# Designing a nanobody against phosphoenolpyruvate–glycerone phosphotransferase

Target, phosphoenolpyruvate–glycerone phosphotransferase from Bacillales (possibly one domain of it): MNTEEWKYIVAQALQNVVNHEEDLNNLDRALGDGDHGTTIARGMKSAIDALSQETYHYANEVFTAVGNQMLNTMGGASGVLFGVLFRTAKKCSKQADMNVTYLLEMLEAGLEALRKRSGANQGDKTMIDALVPAVEAVVNDVKNGETDIVVALQHAANAAKEGAEATTDMLAHFGRAKFLGERSKFVMDPGSASVSFLFEGLYTAASTVASGEL

Starting nanobody, numbered sequentially along the chain: QVQLQESGGGTVQPGGSLKLSCSAAPEFNLGAYNVGWFRQAPGQEREFVAGIYVIGSNTYYADSVKGRFTISRDNAMNAVYLQMNSVKAEDTAVYYCAAGAPYGDVDDEEELSYWGQGTQVTVSS

Predicted starting complex, target first:
């Protein structure tokens, strides 16, 4: 999988999140301002457009470009956190070919950067609750000698989805939702839902590229 | 053009305590920035000590100071503090505060755009 194939996969993953804009707004109406989907779709549409106008030598530059666009066009804590998640890839290795180990390097860097900034842990009802299981799934694949990035993305997508669904029963400890107390339960965290849609999109697009159906 | 101002430096005995302050002119809202503390001993490279992020006000510490130093933010006072407890001789240095955009890292000097002039801390018996 070369950098241009990775760029296509990432752009499709962002589009999958954009396609769920109203679902994300509906989740956010219960826990916040009701605009999470609108805000993230603005950032991700800008990133998709920027990716379409550039070619890249190294796969980490794709995530870096996404992060920069999201930081330039989103606001608030969500904009900083999602932007940092992607932009941190600028500090990663420069490789023209994607593989499972390189994917893990970028995902671990992003997760570490989010933990440093937010202080959030699993159980706090944030995007971390979907991201940590997804990263752990790829860690396990590397440990087991998995070399098929489509398989690793499938495992990450399934884990992110389960992590996002698990937030339904959590109390919010951060953001505006922390003031809801017990009322923050029974609604999935919109940030974790966005992470789940992102990994779903990465898997689906990677599967399409690997099958040769483009 | 923007200057951060460190204060509270001085001489302290080993095992003692000292509190450093980082402040800025009123028109510079320090609460909108990540803030880091760095130190430089004579003949040494400048090193990260502690930082505080804008998002969640999370804190991050160098291993050498964990459990002894505490960084905190007071947006009403437009200030960031470094509480130094159980100080050691190796804590002797010039201490600098630095500020950078929320998306940057507190321990990456390249992502910190605003620096103070430094304040001397001397640990001696």
């Amino acid at each position: 999988m070369n950098t241009e194939e990775w760029k296509y996969i990432v752009a499709q993953a962002l589009q999958n999140v954009v396609n769920h804009e109203e679902d994300l707004n509906n989740l956010d109406r219960a826990l916040g301002d009701g605009d999470h989907g609108t805000t993230i779709a603005r950032g991700m549409k800008s990133a998709i457009d920027a990716l379409s106008q550039e070619t890249y030598h190294y796969a980490n530059e794709v995530f870096t470009a996404v992060g920069n666009q999201m930081l330039n066009t989103m606001g608030g804590a969500s904009g900083v956190l999602f932007g940092v998640l992607f932009r941190t890839a600028k500090k990663c290795s420069k490789q023209a070919d994607m593989n499972v180990t390189y994917l893990l390097e970028m995902l671990e860097a992003g997760l570490e950067a989010l933990r440093k900034r937010s202080g959030a842990n699993q159980g706090d009802k944030t995007m971390i609750d979907a991201l940590v299981p997804a990263v752990e799934a790829v860690v396990n694949d590397v440990k087991n000698g998995e070399t098929d990035i489509v398989v690793a993305l499938q495992h990450a997508a399934n884990a992110a989805k389960e992590g996002a669904e698990a937030t339904t029963d959590m109390l919010a400890h951060f953001g505006r939702a922390k003031f809801l107390g017990e009322r923050s339960k029974f609604v999935m965290d919109p940030g974790s839902a966005s992470v789940s849609f992102l990994f779903e999109g990465l898997y689906t697009a990677a599967s399409t590229v690997a099958s040769g159906e483009l | 053009q923007v200057q951060l101002q460190e204060s509270g430096g001085g001489t302290v005995q080993p095992g003692g305590s000292l509190k450093l302050s980082c402040s800025a002119a009123p028109e510079f809202n320090l609460g909108a920035y990540n803030v880091g503390w760095f130190r430089q001993a004579p003949g040494q490279e400048r090193e990260f000590v502690a930082g505080i992020y804008v998002i969640g006000s999370n804190t991050y510490y160098a291993d050498s100071v964990k459990g002894r130093f505490t960084i905190s933010r007071d947006n009403a006072m437009n200030a960031v503090y470094l509480q130094m407890n159980s100080v050691k001789a190796e804590d002797t240095a010039v201490y600098y505060c630095a500020a950078g955009a929320p998306y940057g890292d507190v321990d990456d000097e390249e992502e910190l755009s605003y620096w103070g002039q430094g304040t001397q801390v001397t640990v001696s018996s």

All structures and outcomes here are computed predictions, untested by experiment.

## Step 1

What does Tyr60→Phe/Tyr103→Trp do to the starting nanobody?

The modelled interface is about as good as before, and the starting design stays. In CDR2, Phe60 rests against the target's Lys116 as tyrosine did, suggesting that the hydroxyl is dispensable. In CDR3, Trp103 keeps tyrosine's contact with target Leu71 and its backbone hydrogen bond to Arg117, but no longer lies against Arg87.

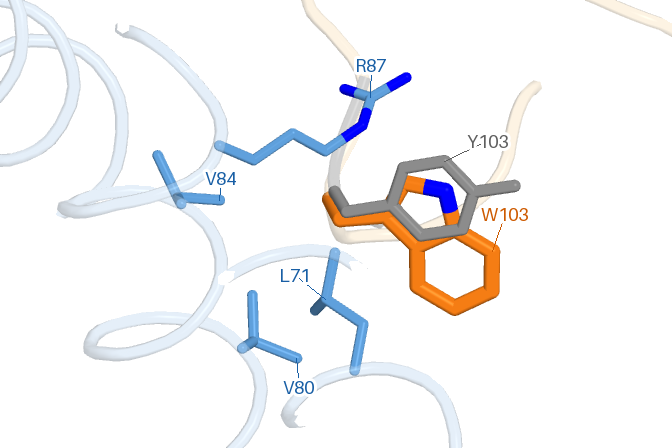
Tyr103→Trp beside target Leu71, Val80, Val84 and Arg87, with the old side chain gray, the new one orange and target residues blue. Throughout, dashed lines are the polar contacts of just the one model drawn; a bond that most other predictions lack is treated as absent in the text.

## Step 2

How does the starting design fare with Tyr60→Ser/Tyr103→Asn?

It suffers a large predicted loss, and the pair is dropped. The variant cannot be placed reliably, so its contacts are unknown. Smaller polar side chains probably cannot replace the rings that cover the target's Lys116, Leu71 and Arg87.

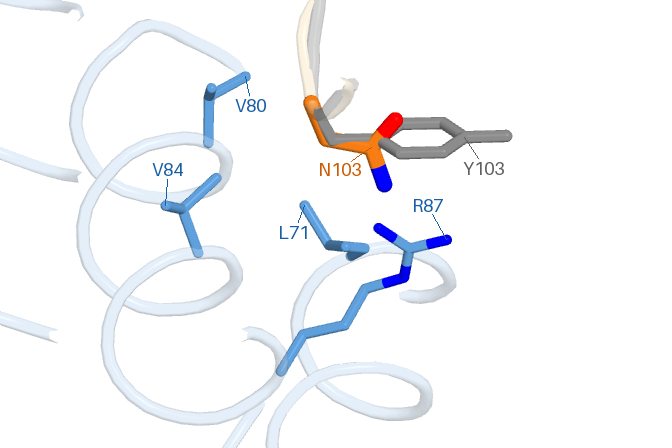
Tyr103→Asn laid onto the earlier design's pose, with target Leu71, Val80, Val84 and Arg87.

## Step 3

What follows from Tyr60→Leu/Asp108→Lys in the starting design?

The modelled interface deteriorates, with no dependable pose, so neither substitution is kept. Leucine lacks the flat ring that lay against target Lys116, while lysine puts a positive charge where Asp108 formed a salt bridge with target Lys91. Either could be responsible.

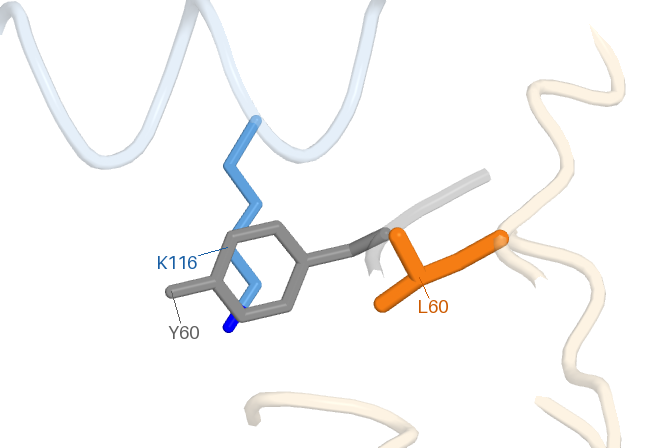
Tyr60→Leu beside target Lys116.

## Step 4

What happens when the starting CDR3 receives Pro102→Asp/Tyr103→Trp?

The pair is predicted to strengthen binding, and this becomes the best design so far. Asp102 only grazes the target's Val80, which proline packed against. Trp103 retains contact with target Leu71 and Arg87 and the backbone hydrogen bond to Arg117, against which the binder's Asp105 now also packs. Tryptophan brought no gain alongside Phe60 in step 1, so the benefit may depend on Asp102, perhaps through loop flexibility or added negative charge near a basic surface.

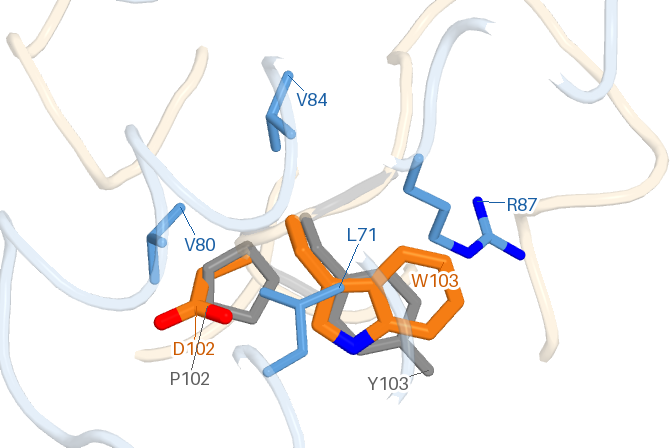
Tyr103→Trp and Pro102→Asp with target Leu71, Val80, Val84 and Arg87.

## Step 5

With Asp102 and Trp103 carried forward, what is the effect of Tyr53→Phe/Tyr60→Asp?

The modelled interface deteriorates sharply, and the pair is discarded. No trustworthy pose emerges. In CDR2, Tyr53 lay against target Lys116 and Arg117 and now lacks its hydroxyl, while position 60 loses its whole ring. An acid near Lys116 apparently does not compensate for these changes.

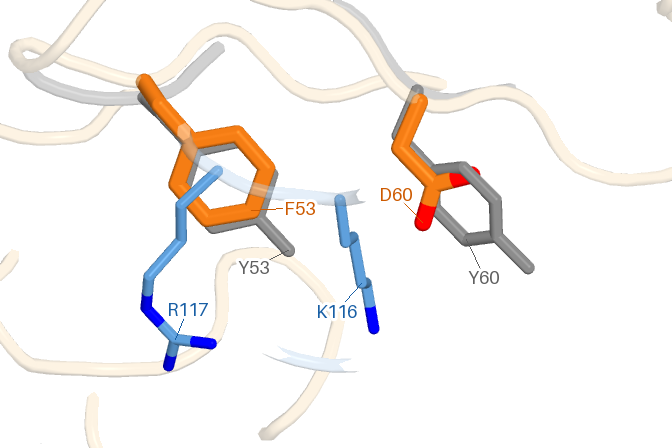
Tyr53→Phe and Tyr60→Asp with target Lys116 and Arg117.

## Step 6

How does Trp103→Val/Glu111→Met compare with the step 4 design?

It gives a predicted loss and is set aside. Val103 merely brushes the target's Leu71, Val80 and Arg117, and neutral Met111 gives up the salt bridges that this CDR3 glutamate made with Arg87 and Lys91. The binder's Ile55 also leaves target Val80 and Leu81. New hydrogen bonds to target Arg117 and Ser118 seem insufficient to offset the lost packing and charge pairing.

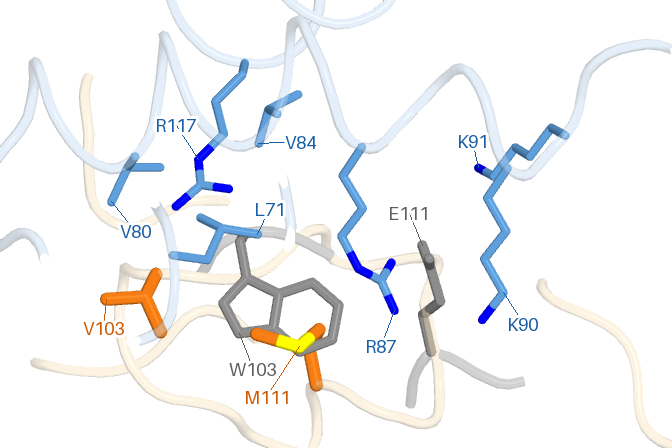
Trp103→Val and Glu111→Met with target Leu71, Val80, Val84, Arg87, Lys90, Lys91 and Arg117.

## Step 7

What does Tyr53→Gly/Asp102→His do to the step 4 design?

It is predicted to weaken binding greatly, so that design stands. The pose is too uncertain to read. Glycine removes the side chain that supported target Lys116 and Arg117, and histidine removes a negative charge from CDR3; both are plausible costs.

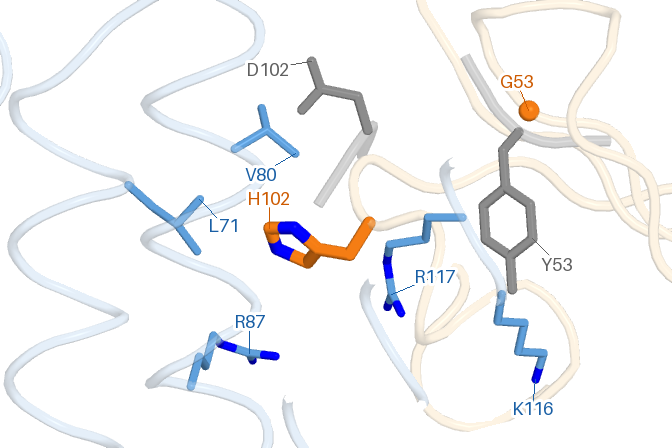
Asp102→His and Tyr53→Gly laid onto the earlier design's pose, with target Leu71, Val80, Arg87, Lys116 and Arg117.

## Step 8

What if Ala101→Asp/Asp102→Pro shifts the binder's aspartate back one position?

The result is a predicted loss, and the aspartate stays at 102. Asp101, like alanine, makes no lasting target contact. Pro102 regains its packing on target Val80, but the binder's Asp105 no longer packs against target Arg117. Net charge is unchanged, so the acid's placement or the loop's shape probably matters.

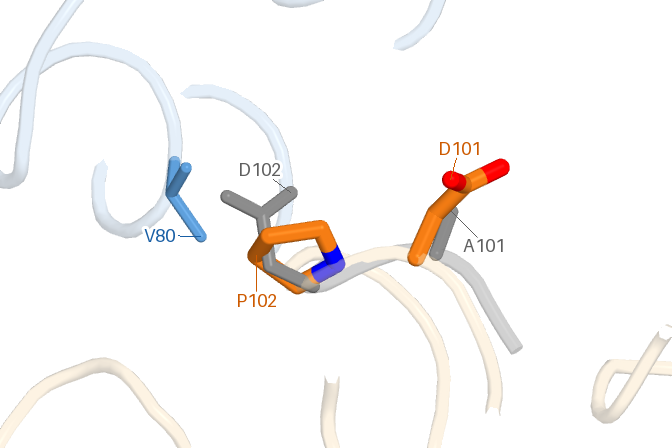
Asp102→Pro and Ala101→Asp with target Val80.

## Step 9

How does the step 4 design respond to Ile55→Met/Glu111→Tyr?

Its modelled interface deteriorates, and the pair is rejected. In CDR2, Met55 keeps isoleucine's contacts with the target's helical Ala77, Val80 and Leu81 and also reaches Arg117. Tyr111 leans on target Arg87 but cannot form glutamate's salt bridges. The binder's Trp103 loses target Leu71 and shifts its backbone hydrogen bond from Arg117 to Arg87. These losses appear to outweigh additions such as a salt bridge from binder Glu110 to target Lys90.

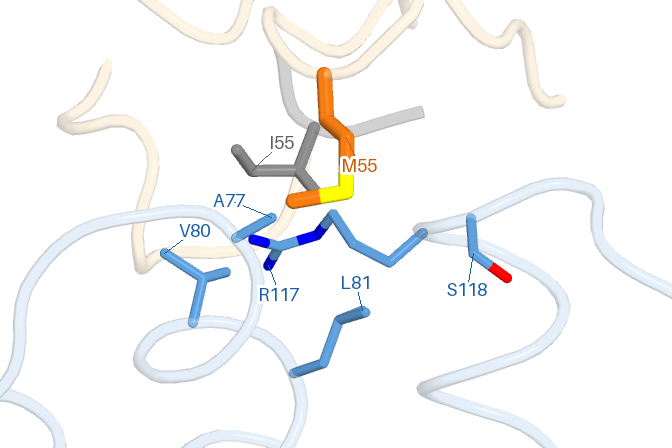
Ile55→Met with target Ala77, Val80, Leu81, Arg117 and Ser118.

## Step 10

What comes of Ile55→Trp/Asp107→Tyr in the same design?

A large predicted loss follows, without a credible pose, and neither is retained. Tryptophan may be too bulky for the target's Ala77, Val80 and Leu81 patch, and tyrosine removes the CDR3 salt bridge from Asp107 to target Lys116.

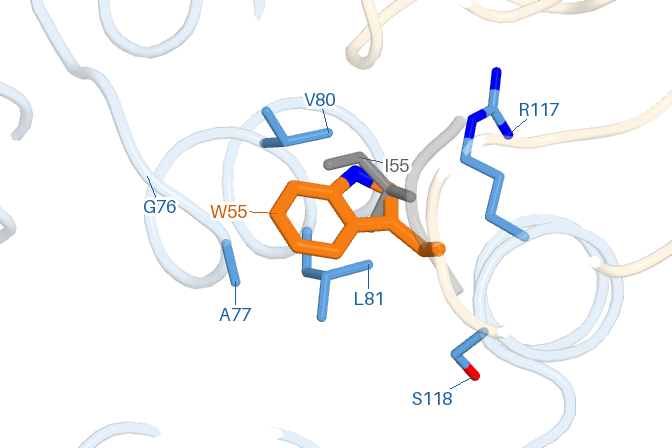
Ile55→Trp with target Gly76, Ala77, Val80, Leu81, Arg117 and Ser118.

## Step 11

What does Ile55→Val/Gly104→Val do to the step 4 design?

The modelled interface improves greatly, making this the best design so far. Val55 covers target Ala77, Val80 and Leu81 with a smaller side chain. In CDR3, Val104 only skims target Arg117, losing glycine's backbone hydrogen bond, and binder Asp105 stops packing there. Meanwhile, binder Asn58 gains a backbone-to-backbone hydrogen bond with target Arg117, and binder Glu111 pairs with target Lys90. Val55 may let CDR2 settle closer, or Val104 may stiffen CDR3; their contributions cannot be separated.

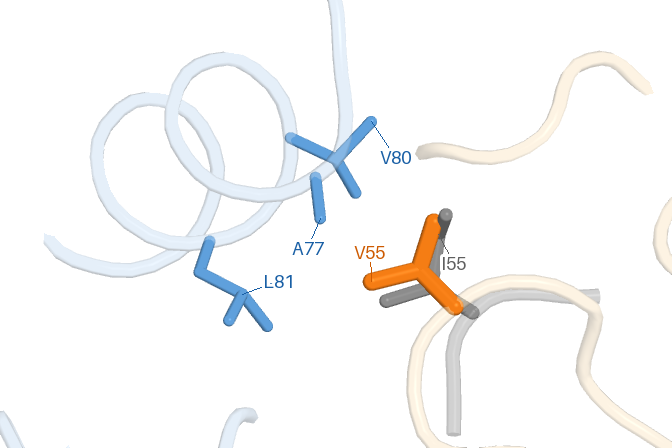
Ile55→Val with target Ala77, Val80 and Leu81.

## Step 12

With both valines carried forward, how does Tyr53→Ile/Asn58→Met fare?

Binding is predicted to weaken severely, and the pair is dropped. No reliable pose remains. Asn58 hydrogen-bonded to the target backbone at Lys116 and Arg117 and nestled against Arg117 and Ser118. Methionine lacks its polar amide and isoleucine lacks Tyr53's ring, so both may loosen CDR2's hold.

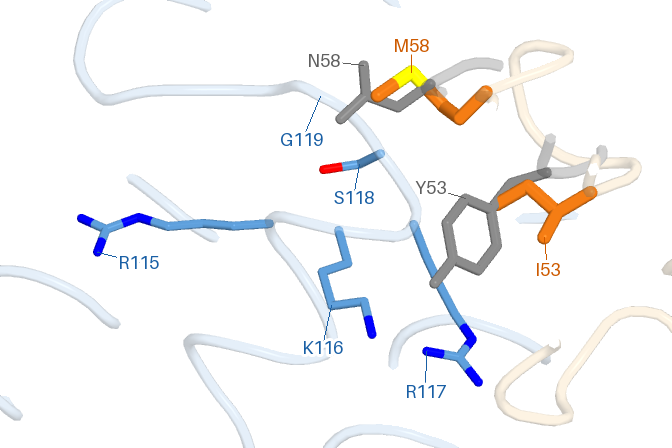
Asn58→Met and Tyr53→Ile with target Arg115, Lys116, Arg117, Ser118 and Gly119.

## Step 13

What is the effect of Tyr53→Leu/Gly56→Ile on the step 11 design?

The predicted loss is large and the pose unresolved, so that design remains. Leucine removes the ring beside target Lys116 and Arg117. Gly56 only lightly touched target Arg117 and Ser118, and a branched side chain there may crowd or distort CDR2.

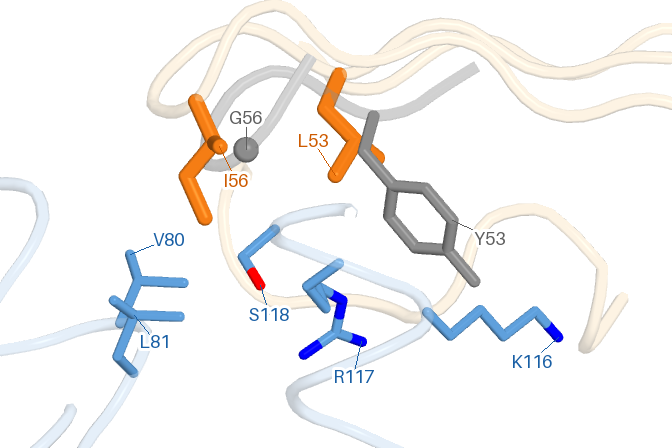
Gly56→Ile and Tyr53→Leu with target Val80, Leu81, Lys116, Arg117 and Ser118.

## Step 14

How does Tyr60→Met/Asp108→Lys affect the step 11 design?

The modelled interface deteriorates markedly, and both are discarded. Met60 scarcely reaches target Lys116, and Lys108 loses aspartate's faint contact with target Lys91. Binder Glu111 loses its salt bridges to target Arg87 and Lys90, and binder Trp103 trades Arg87 for Val80, although CDR3 gains polar contacts with target Arg117. The added positive charge may push CDR3 off the basic helix, compounding the lost ring.

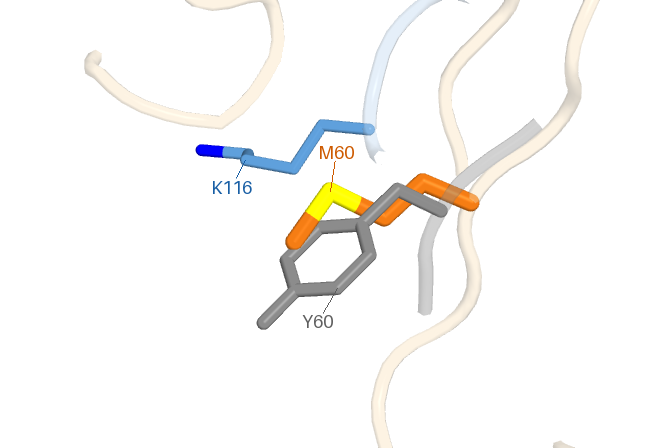
Tyr60→Met beside target Lys116.

## Step 15

What happens to the step 11 design with Gly56→Ser/Ser57→His?

This CDR2 pair brings a large predicted loss and is not kept. Ser56 hydrogen-bonds to the backbone of target Arg117 and packs against Arg117 and Ser118, while His57 loses serine's light touch on Arg117. The binder's Val55, however, leaves target Ala77, Val80 and Leu81 altogether. That hydrophobic packing is probably worth more than the new hydrogen bond.

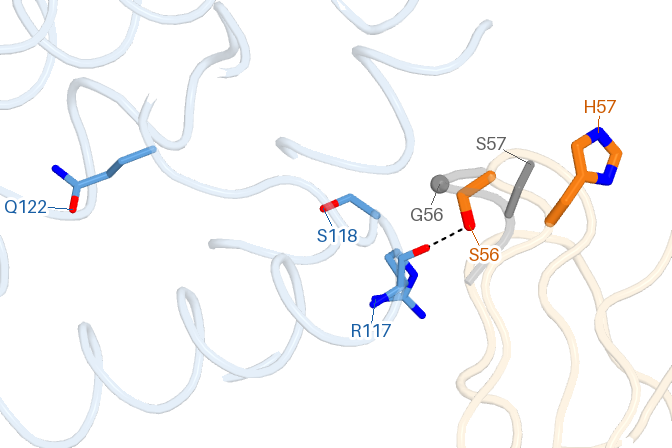
Gly56→Ser and Ser57→His with target Arg117, Ser118 and Gln122.

## What the predictions favor

The best design overall comes from step 11 and carries Ile55→Val/Pro102→Asp/Tyr103→Trp/Gly104→Val. It shows a large predicted gain over the start, with moderate confidence in its modelled interface.

Final nanobody: QVQLQESGGGTVQPGGSLKLSCSAAPEFNLGAYNVGWFRQAPGQEREFVAGIYVVGSNTYYADSVKGRFTISRDNAMNAVYLQMNSVKAEDTAVYYCAAGADWVDVDDEEELSYWGQGTQVTVSS

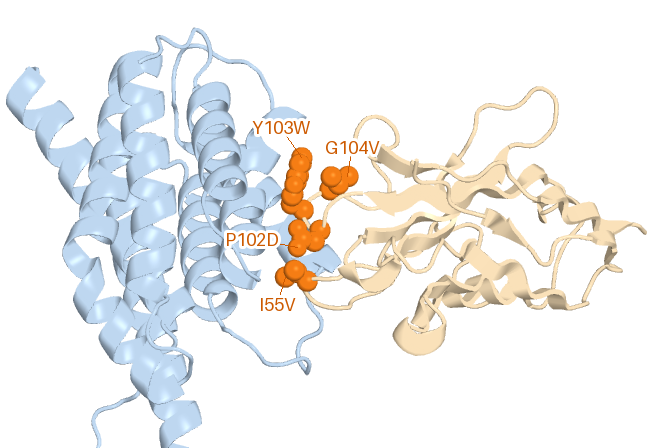
The final complex, with the target pale blue, the binder pale orange and side chains that differ from the start as orange spheres.

Because substitutions came in pairs, preferences at single positions are inferences. In the binder's CDR2, the predictions favor a compact hydrophobic residue at 55 against target Ala77, Val80 and Leu81, with glycine beside it at 56. Tyr53, Asn58 and an aromatic ring at 60 hold the target's Lys116–Ser118 stretch through packing and hydrogen bonds.

In CDR3, they favor a large aromatic at 103 against target Leu71 and Arg87, flanked by Asp102 and Val104. Acidic side chains suit this basic surface: binder Asp105 and Asp107 pair with target Lys116, and binder Glu111 with target Arg87 and Lys90.

The changes to avoid in the binder are those that accompanied predicted losses: replacing Tyr53, removing the ring at 60 or 103, enlarging 55 or 56, losing the amide at 58, neutralizing 107 or 111, and putting lysine at 108.